# Nanobody variants against bactoprenol glucosyltransferase

The target is a bacterial bactoprenol glucosyltransferase.

Target sequence: MKISLIVPVYNEEEAIPLFYSAVRGYAVLEQYDVEIVFINDGSRDRTESVLAEIESDDPLVKNLSFTRNFGKEPALFAGLEAATGDAIIPIDVDLQDPIEVIPALIEQWLIGAEIVLAKRIDRSSDGHIKRKTAEWFYKLHNKISSPKIESNVGDFRLMSRNVVENIKQL

Starting nanobody, numbered sequentially like the target: QVQLVESGGGLVQPGGSLRLSCAASGFTISENYMNWYRQVPGQGLEWVTSIDPEGDLYYADSVKGRFTVSRDNPKSTVSLQMNSLKPEDTGVYYCMALIPGELITIHWGQGTQVTVSS

A model of the two together, with the target as the first chain:
Amino acid sequence: MKISLIVPVYNEEEAIPLFYSAVRGYAVLEQYDVEIVFINDGSRDRTESVLAEIESDDPLVKNLSFTRNFGKEPALFAGLEAATGDAIIPIDVDLQDPIEVIPALIEQWLIGAEIVLAKRIDRSSDGHIKRKTAEWFYKLHNKISSPKIESNVGDFRLMSRNVVENIKQL
Amino acid sequence: QVQLVESGGGLVQPGGSLRLSCAASGFTISENYMNWYRQVPGQGLEWVTSIDPEGDLYYADSVKGRFTVSRDNPKSTVSLQMNSLKPEDTGVYYCMALIPGELITIHWGQGTQVTVSS
């Protein structure tokens, strides 16, 4: 099973080694083939050289570089096109999305989910959302009904290869 | 393992009717959101109708009054009665289960073709 992480970066020379070490140092992920696709969105710092060094040492790392900054959404789309995993997970390089959630996303995919949303359980109260289930439900359906990549890729989530191929053809 | 299998699609004349069925297994349909979507040729995925866990029904404006969604909890099936069909209703109809929890999971069936043509 190959899992692709799509990681857009812009001027992240310091965050990239931390992210890479966190992913490769997390023993639970060693049971999967984890491909990391970095999208260098026209960085001006040492990001390009940092990525090149990682790619030279790791055959499951791919780097794509833009000649200038085009923004997060074009970078994510390029990552979806380059990814070869059976499931795809867009994730930010700054570790605000905890990598410890990734095994739970994969587990749900393996038992049949085509999309798994990483619902945040952090410090905010979620009682208001439960009382507004209909509102949350309509917001989710608006995201699903939009075929644009921006609507479907911006959150920490897992998408199956089938879902990604459908997005790419719209 | 969650599985959704749609059936009941086919070719029908404008003004006709079809009844789609979605056989669900691996979860309890009455505790989750059950949905119908369709993919119209040359367009994206369009939400059609839903049943929430309380049994409340929701319809897209384009189908309201013509389509009726229902579920049979003992048989673990969801049905879509489609009346007064129009050529613009042509598409692949998908059953979708949205299962809330610590993680929200979305499961799709493989779809059933509906063709409305004179």
């Amino acid at each position: 099973m190959k899992i692709s992480l799509i990681v857009p970066v812009y001027n992240e020379e310091e965050a990239i080694p931390l992210f890479y070490s966190a992913v490769r140092g997390y023993a639970v992920l060693e049971q999967y083939d984890v491909e990391i696709v970095f999208i260098n969105d026209g960085s001006r710092d040492r990001t390009e050289s940092v990525l090149a060094e990682i790619e030279s040492d790791d055959p499951l790392v791919k780097n794509l570089s833009f000649t200038r900054n085009f923004g997060k959404e074009p970078a994510l789309f390029a990552g979806l096109e380059a990814a070869t995993g059976d499931a795809i997970i867009p994730i930010d390089v700054d570790l605000q999305d905890p990598i410890e959630v990734i095994p739970a996303l994969i587990e749900q995919w393996l038992i049949g989910a085509e999309i798994v949303l990483a619902k945040r359980i952090d410090r905010s109260s979620d009682g208001h959302i439960k009382r507004k289930t209909a509102e949350w439900f309509y917001k989710l359906h608006n995201k699903i009904s939009s075929p644009k990549i921006e609507s479907n890729v911006g959150d920490f989530r897992l998408m199956s290869r089938n879902v990604v191929e459908n997005i790419k053809q719209l | 393992q969650v599985q959704l299998v749609e059936s009941g699609g086919g070719l029908v004349q404008p003004g006709g009717s079809l009844r789609l069925s979605c056989a669900a297994s691996g979860f309890t349909i009455s505790e989750n959101y059950m949905n119908w979507y369709r993919q119209v040729p040359g367009q994206g995925l369009e939400w059609v109708t839903s049943i929430d866990p309380e049994g409340d029904l929701y319809y897209a404006d384009s189908v309201k009054g013509r389509f009726t969604v229902s579920r049979d909890n003992p048989k673990s099936t969801v049905s879509l009665q489609m009346n007064s069909l129009k050529p613009e209703d042509t598409g692949v109809y998908y059953c979708m289960a949205l299962i809330p929890g610590e993680l929200i999971t979305i499961h799709w069936g493989q779809g059933t073709q509906v063709t409305v043509s004179s």

All structures and binding effects are computed, not measured.

## Leu103 to Tyr and Ile106 to Lys

In the nanobody's CDR3, Leu103 packs against target Ala104, Leu105, Val116 and Ala118, while Ile106 contacts target Ile115 and Ile144 and forms backbone hydrogen bonds with Glu114 and Ile115. With both changed, the modelled interface deteriorates sharply. No reliable pose emerges; added bulk or charge on these hydrophobic surfaces could be responsible.

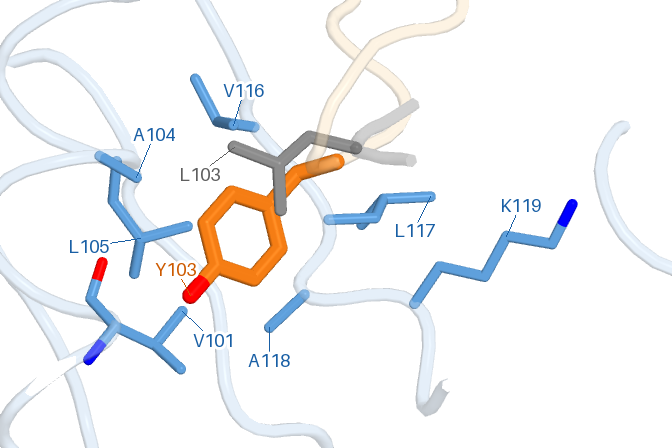
Leu103 to Tyr, overlaid on the earlier pose near Leu105 and Val116, with old side chains gray, new ones orange and target residues blue. In every panel, a dashed line is a polar contact in that particular model; the description keeps to bonds found in a majority of the models.

## Thr105 to Ser

Thr105 of CDR3 rests against target Gln108, Ala113 and Val116. The variant is predicted to bind more tightly and becomes the baseline. Serine gives up that packing but hydrogen-bonds to Gln108, perhaps because its hydroxyl turns more freely.

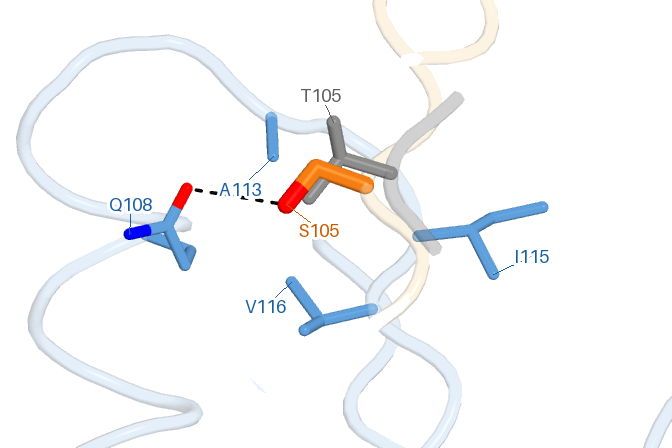
Thr105 to Ser beside target Gln108, Ala113 and Val116.

## Tyr58 to Trp and Ile104 to Thr

Tyr58 in CDR2 contacts target Ala134 and Phe137. Ile104 in CDR3 touches target Leu117, Lys119 and Ile121, bonding backbone to backbone with the first two. Together the changes bring a large predicted gain, and both enter the baseline.

The broader tryptophan ring also covers target Lys132 and Thr133, and Thr104 keeps the backbone pairing while adding a hydrogen bond to the Lys119 backbone. Binder Tyr33 and Glu54 engage target Asp122 and Lys132, respectively, although Ser105 loses its hydrogen bond. This variant cannot apportion the credit.

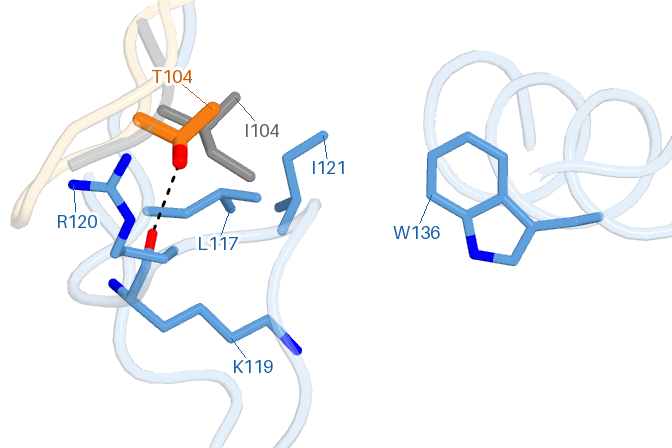
Ile104 to Thr beside target Leu117, Lys119 and Ile121.

## Glu54 to Asp

Glu54 in CDR2 forms a salt bridge with target Lys132. The shorter acid is inferior by the score. The bridge survives, but binder Tyr33 loses target Asp122, suggesting a small, unfavorable readjustment.

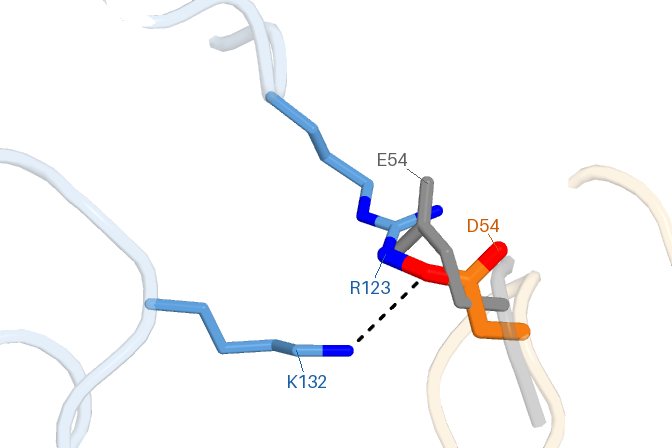
Glu54 to Asp near target Arg123 and Lys132.

## Trp58 to Tyr

Trp58 covers target Lys132, Thr133, Ala134 and Phe137. Restoring tyrosine is expected to give a weaker binder. Contact with Ala134 disappears, and new CDR1 bonds to target Arg123 do not compensate. Tryptophan thus contributes in its own right, probably through its larger surface.

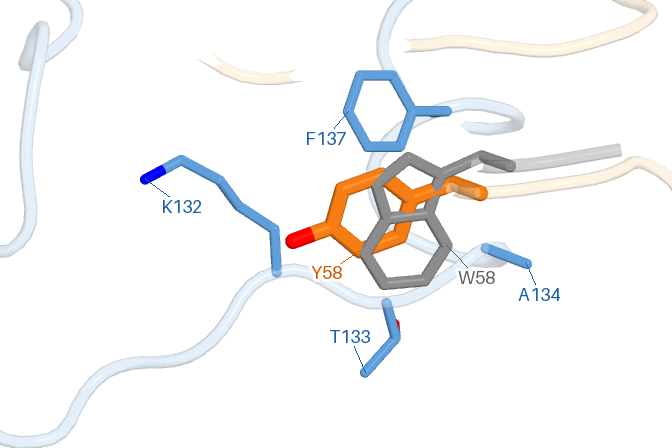
Trp58 to Tyr against target residues Lys132 to Ala134 and Phe137.

## Asp52 to Phe

Asp52 in CDR2 lies against target Lys132 and forms a salt bridge with it. Phenylalanine causes a large predicted loss. The nanobody cannot be placed with confidence, plausibly because a bulky, neutral ring replaces the lysine's charge partner.

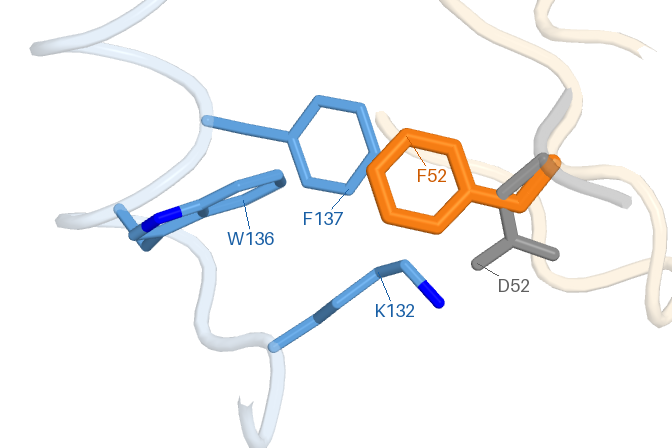
Asp52 to Phe, overlaid on the earlier pose near target Lys132 and Phe137.

## Ser50 to Gly and Trp58 to Phe

In CDR2, Ser50 touches target Phe137 and hydrogen-bonds to His141, while Trp58 spans target Lys132 to Ala134 and Phe137. The variant is far inferior by the score. Gly50 makes no lasting contact, Phe58 reaches only Ala134, and binder Asp52 loses its salt bridge. Either reduction in size could contribute.

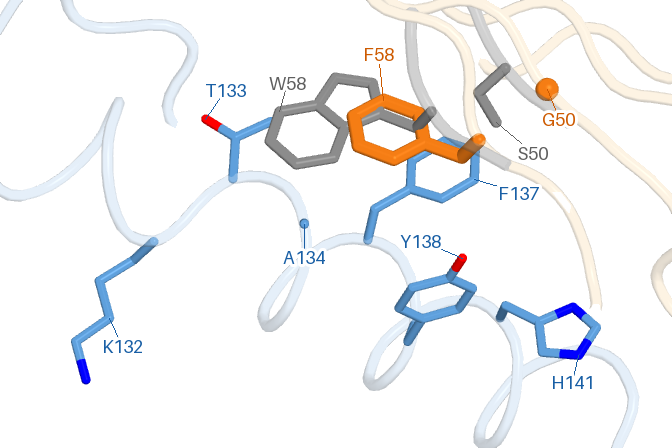
Ser50 to Gly and Trp58 to Phe near target Ala134, Phe137 and His141.

## Thr104 to Gly

Thr104 pairs with the backbone of target Leu117 and Lys119 and packs against Leu117 and Ile121. With glycine, the modelled interface deteriorates severely. No dependable pose remains. Isoleucine and threonine both branch at the beta carbon and favor an extended backbone, which glycine may be too flexible to hold.

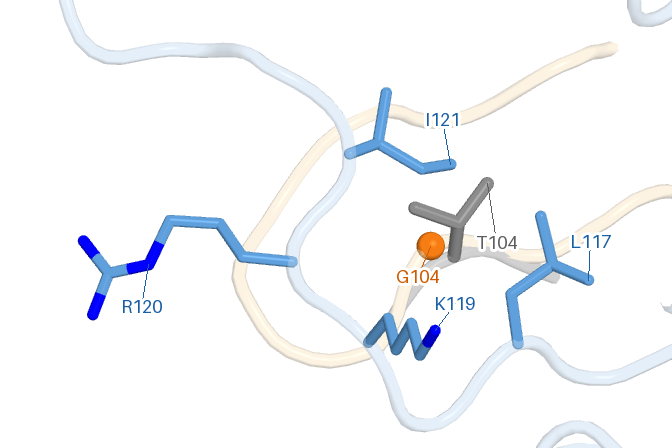
Thr104 to Gly beside target Leu117, Lys119 and Ile121.

## Trp58 to Gln

Here glutamine replaces the ring lying on target Lys132, Thr133, Ala134 and Phe137. Much weaker binding is predicted. The pose shifts and Gln58 finds no stable partner, consistent with a need for a broad aromatic face.

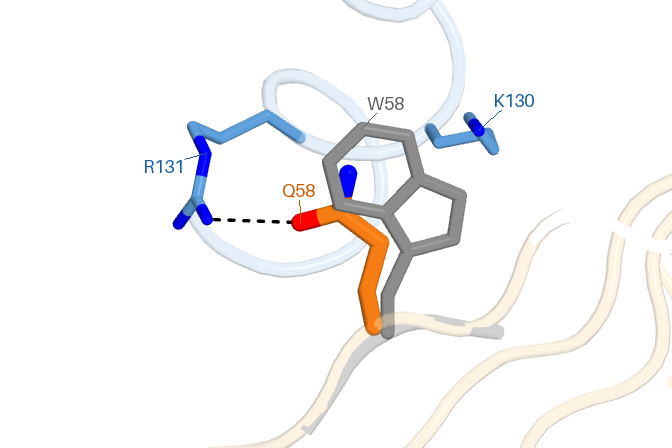
Trp58 to Gln near target Lys130 and Arg131, with the earlier binder overlaid on the new pose.

## Ser50 to Asp and Ile106 to Asp

Ser50 meets target Phe137 and His141, and Ile106 packs on target Ile115 and Ile144. Two aspartates produce a large predicted loss. The pose becomes uncertain, possibly because charge is costly to bury at either site.

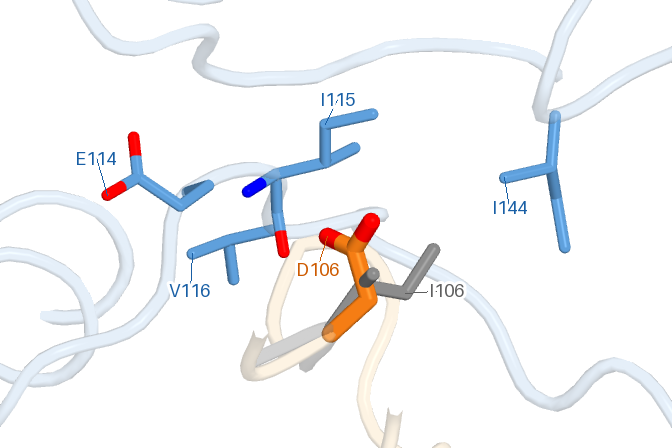
Ile106 to Asp, overlaid on the earlier pose near target Glu114, Ile115 and Ile144.

## Gly101 to Phe and Thr104 to Phe

Gly101 in CDR3 only grazes target Lys119 and Arg120, whereas Thr104 is bonded along Leu117 and Lys119. The variant is expected to be a far weaker binder. No convincing complex forms; either ring might crowd the target or distort the loop.

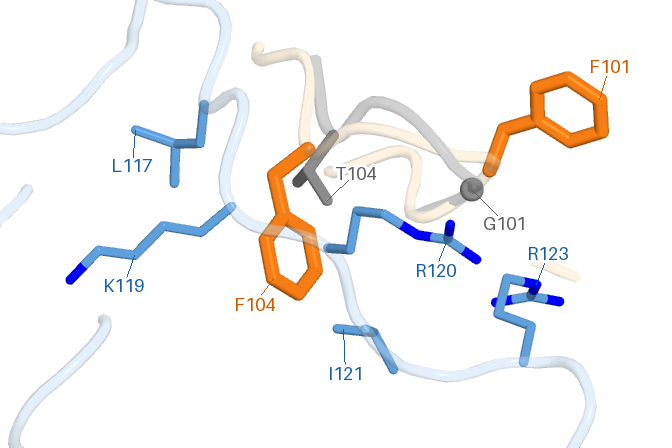
Gly101 to Phe and Thr104 to Phe near target Leu117, Lys119 and Arg120.

## Asp52 to Glu

This change lengthens the acid that pairs with target Lys132. The modelled interface deteriorates. Glu52 lies on target Phe137 instead, and binder Glu54 also loses its bridge to Lys132, so reach appears to matter as well as charge.

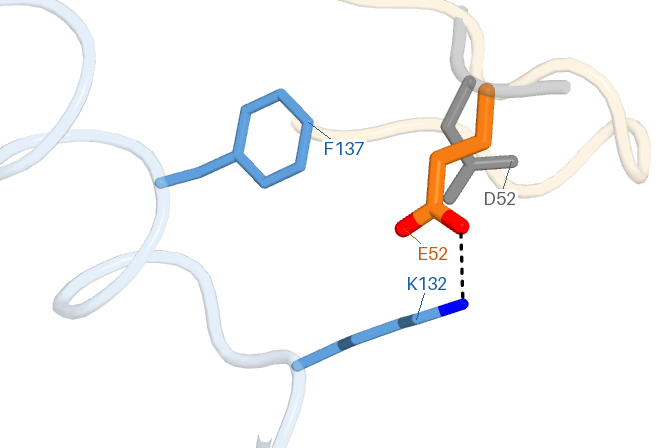
Asp52 to Glu near target Lys132 and Phe137.

## Tyr33 to Lys and Leu98 to Thr

Tyr33 in CDR1 packs against target Asp122 and Phe137 and hydrogen-bonds to the former; Leu98 in CDR3 touches target Ile121. By the score, the pair is greatly inferior. No pose is well supported, perhaps through lost nonpolar packing, though the two effects cannot be separated.

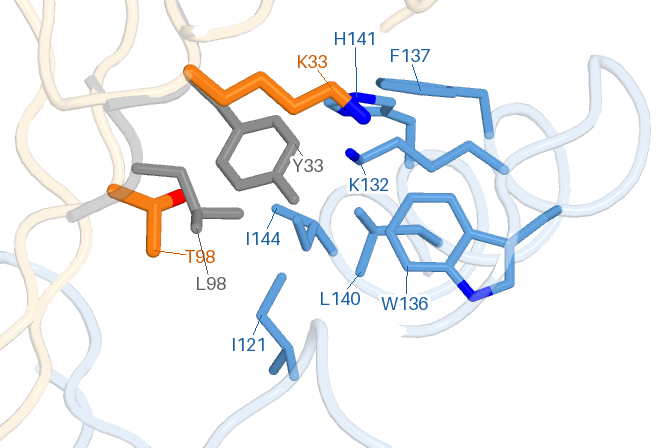
Tyr33 to Lys and Leu98 to Thr, overlaid on the earlier pose near target Ile121 and Phe137.

## Asp52 to Ile and Ile106 to Val

Asp52 pairs with target Lys132, and Ile106 reaches target Ile115 and Ile144. The variant is predicted to bind much more weakly. Ile52 trades the salt bridge for contact with target Phe137, while Val106 keeps its backbone bonds but falls short of Ile144. Both losses may count.

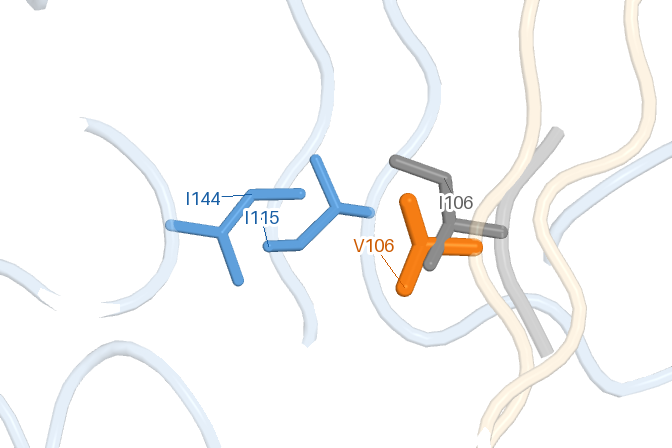
Ile106 to Val beside target Ile115 and Ile144.

## Asn35 to Gly

Asn35 in CDR1 sits against target His141. Removing its side chain gives a predicted loss. That contact vanishes, as does the hydrogen bond from binder Tyr37 to His141, suggesting that asparagine helps seat the histidine.

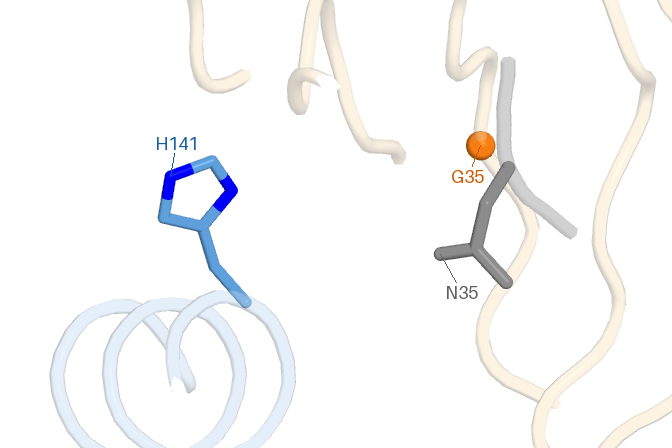
Asn35 to Gly beside target His141.

## Met96 to Leu

Met96, at the base of CDR3, lightly brushes target His141 and Ile144. The modelled interface improves, and leucine joins the baseline. Leu96 itself only skims Ile144, but binder Tyr37 now packs on that residue, and the backbones of framework Leu45 and Trp47 hydrogen-bond to target Ser145. The benefit is probably indirect, with the framework settling closer.

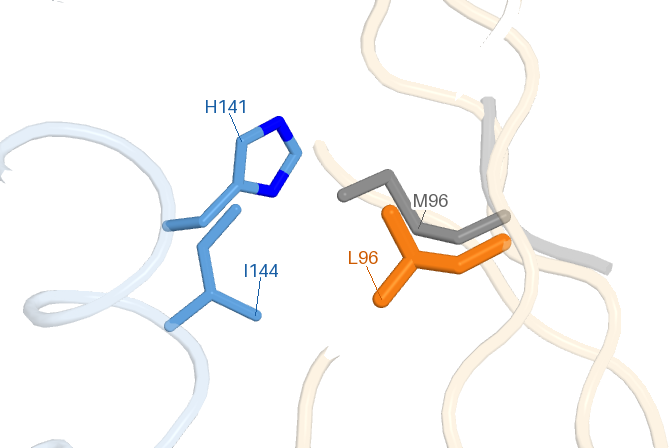
Met96 to Leu near target His141 and Ile144.

## Ile106 to Asn

Ile106 packs on target Ile115 and Ile144 and bonds to the backbone of Glu114 and Ile115. Asparagine brings a large predicted loss. No credible pose is found. This lone change suggests that the site needs a hydrophobic side chain, in keeping with the lysine and aspartate variants.

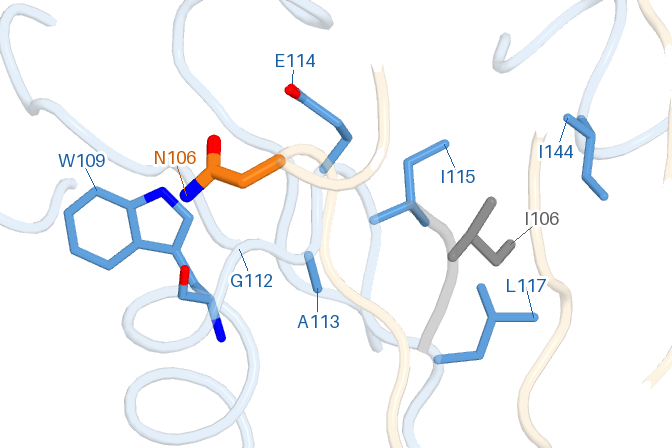
Ile106 to Asn, overlaid on the earlier pose near target Ile115 and Ile144.

## The resulting design

The best design carries Tyr58 to Trp, Met96 to Leu, Ile104 to Thr and Thr105 to Ser. It is far superior to the starting nanobody by the score, and its interface is modelled with confidence.

Final sequence: QVQLVESGGGLVQPGGSLRLSCAASGFTISENYMNWYRQVPGQGLEWVTSIDPEGDLWYADSVKGRFTVSRDNPKSTVSLQMNSLKPEDTGVYYCLALIPGELTSIHWGQGTQVTVSS

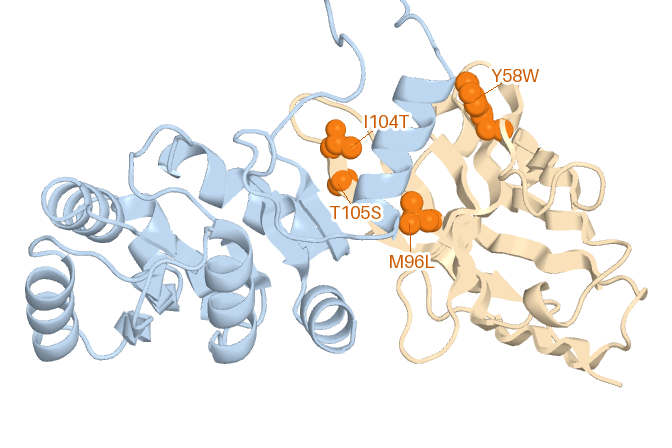
The final complex, with the target pale blue, the binder pale orange and the changed side chains as orange spheres.

## What the predictions favor

The predictions favor an extended CDR3 paired with the target strand from Glu114 to Leu117. On the binder, this means isoleucine at 106 to reach target Ile115 and Ile144, and a beta-branched residue such as threonine at 104. Serine is preferred to threonine at 105. Leu103 covers a hydrophobic patch, though it was never changed alone.

Against the target helix bearing Phe137, His141 and Ile144, the models favor binder Trp58, Asn35 and Leu96, with Tyr33, Tyr37, Trp47 and Ser50 supplying further packing. Asp52 and Glu54 outperform their tested replacements, although their salt bridges to target Lys132 do not persist in the final model.

The changes to avoid, by these predictions, are polar or charged residues at binder position 106, glycine at 35 or 104, smaller side chains at 58, and bulkier ones at 52.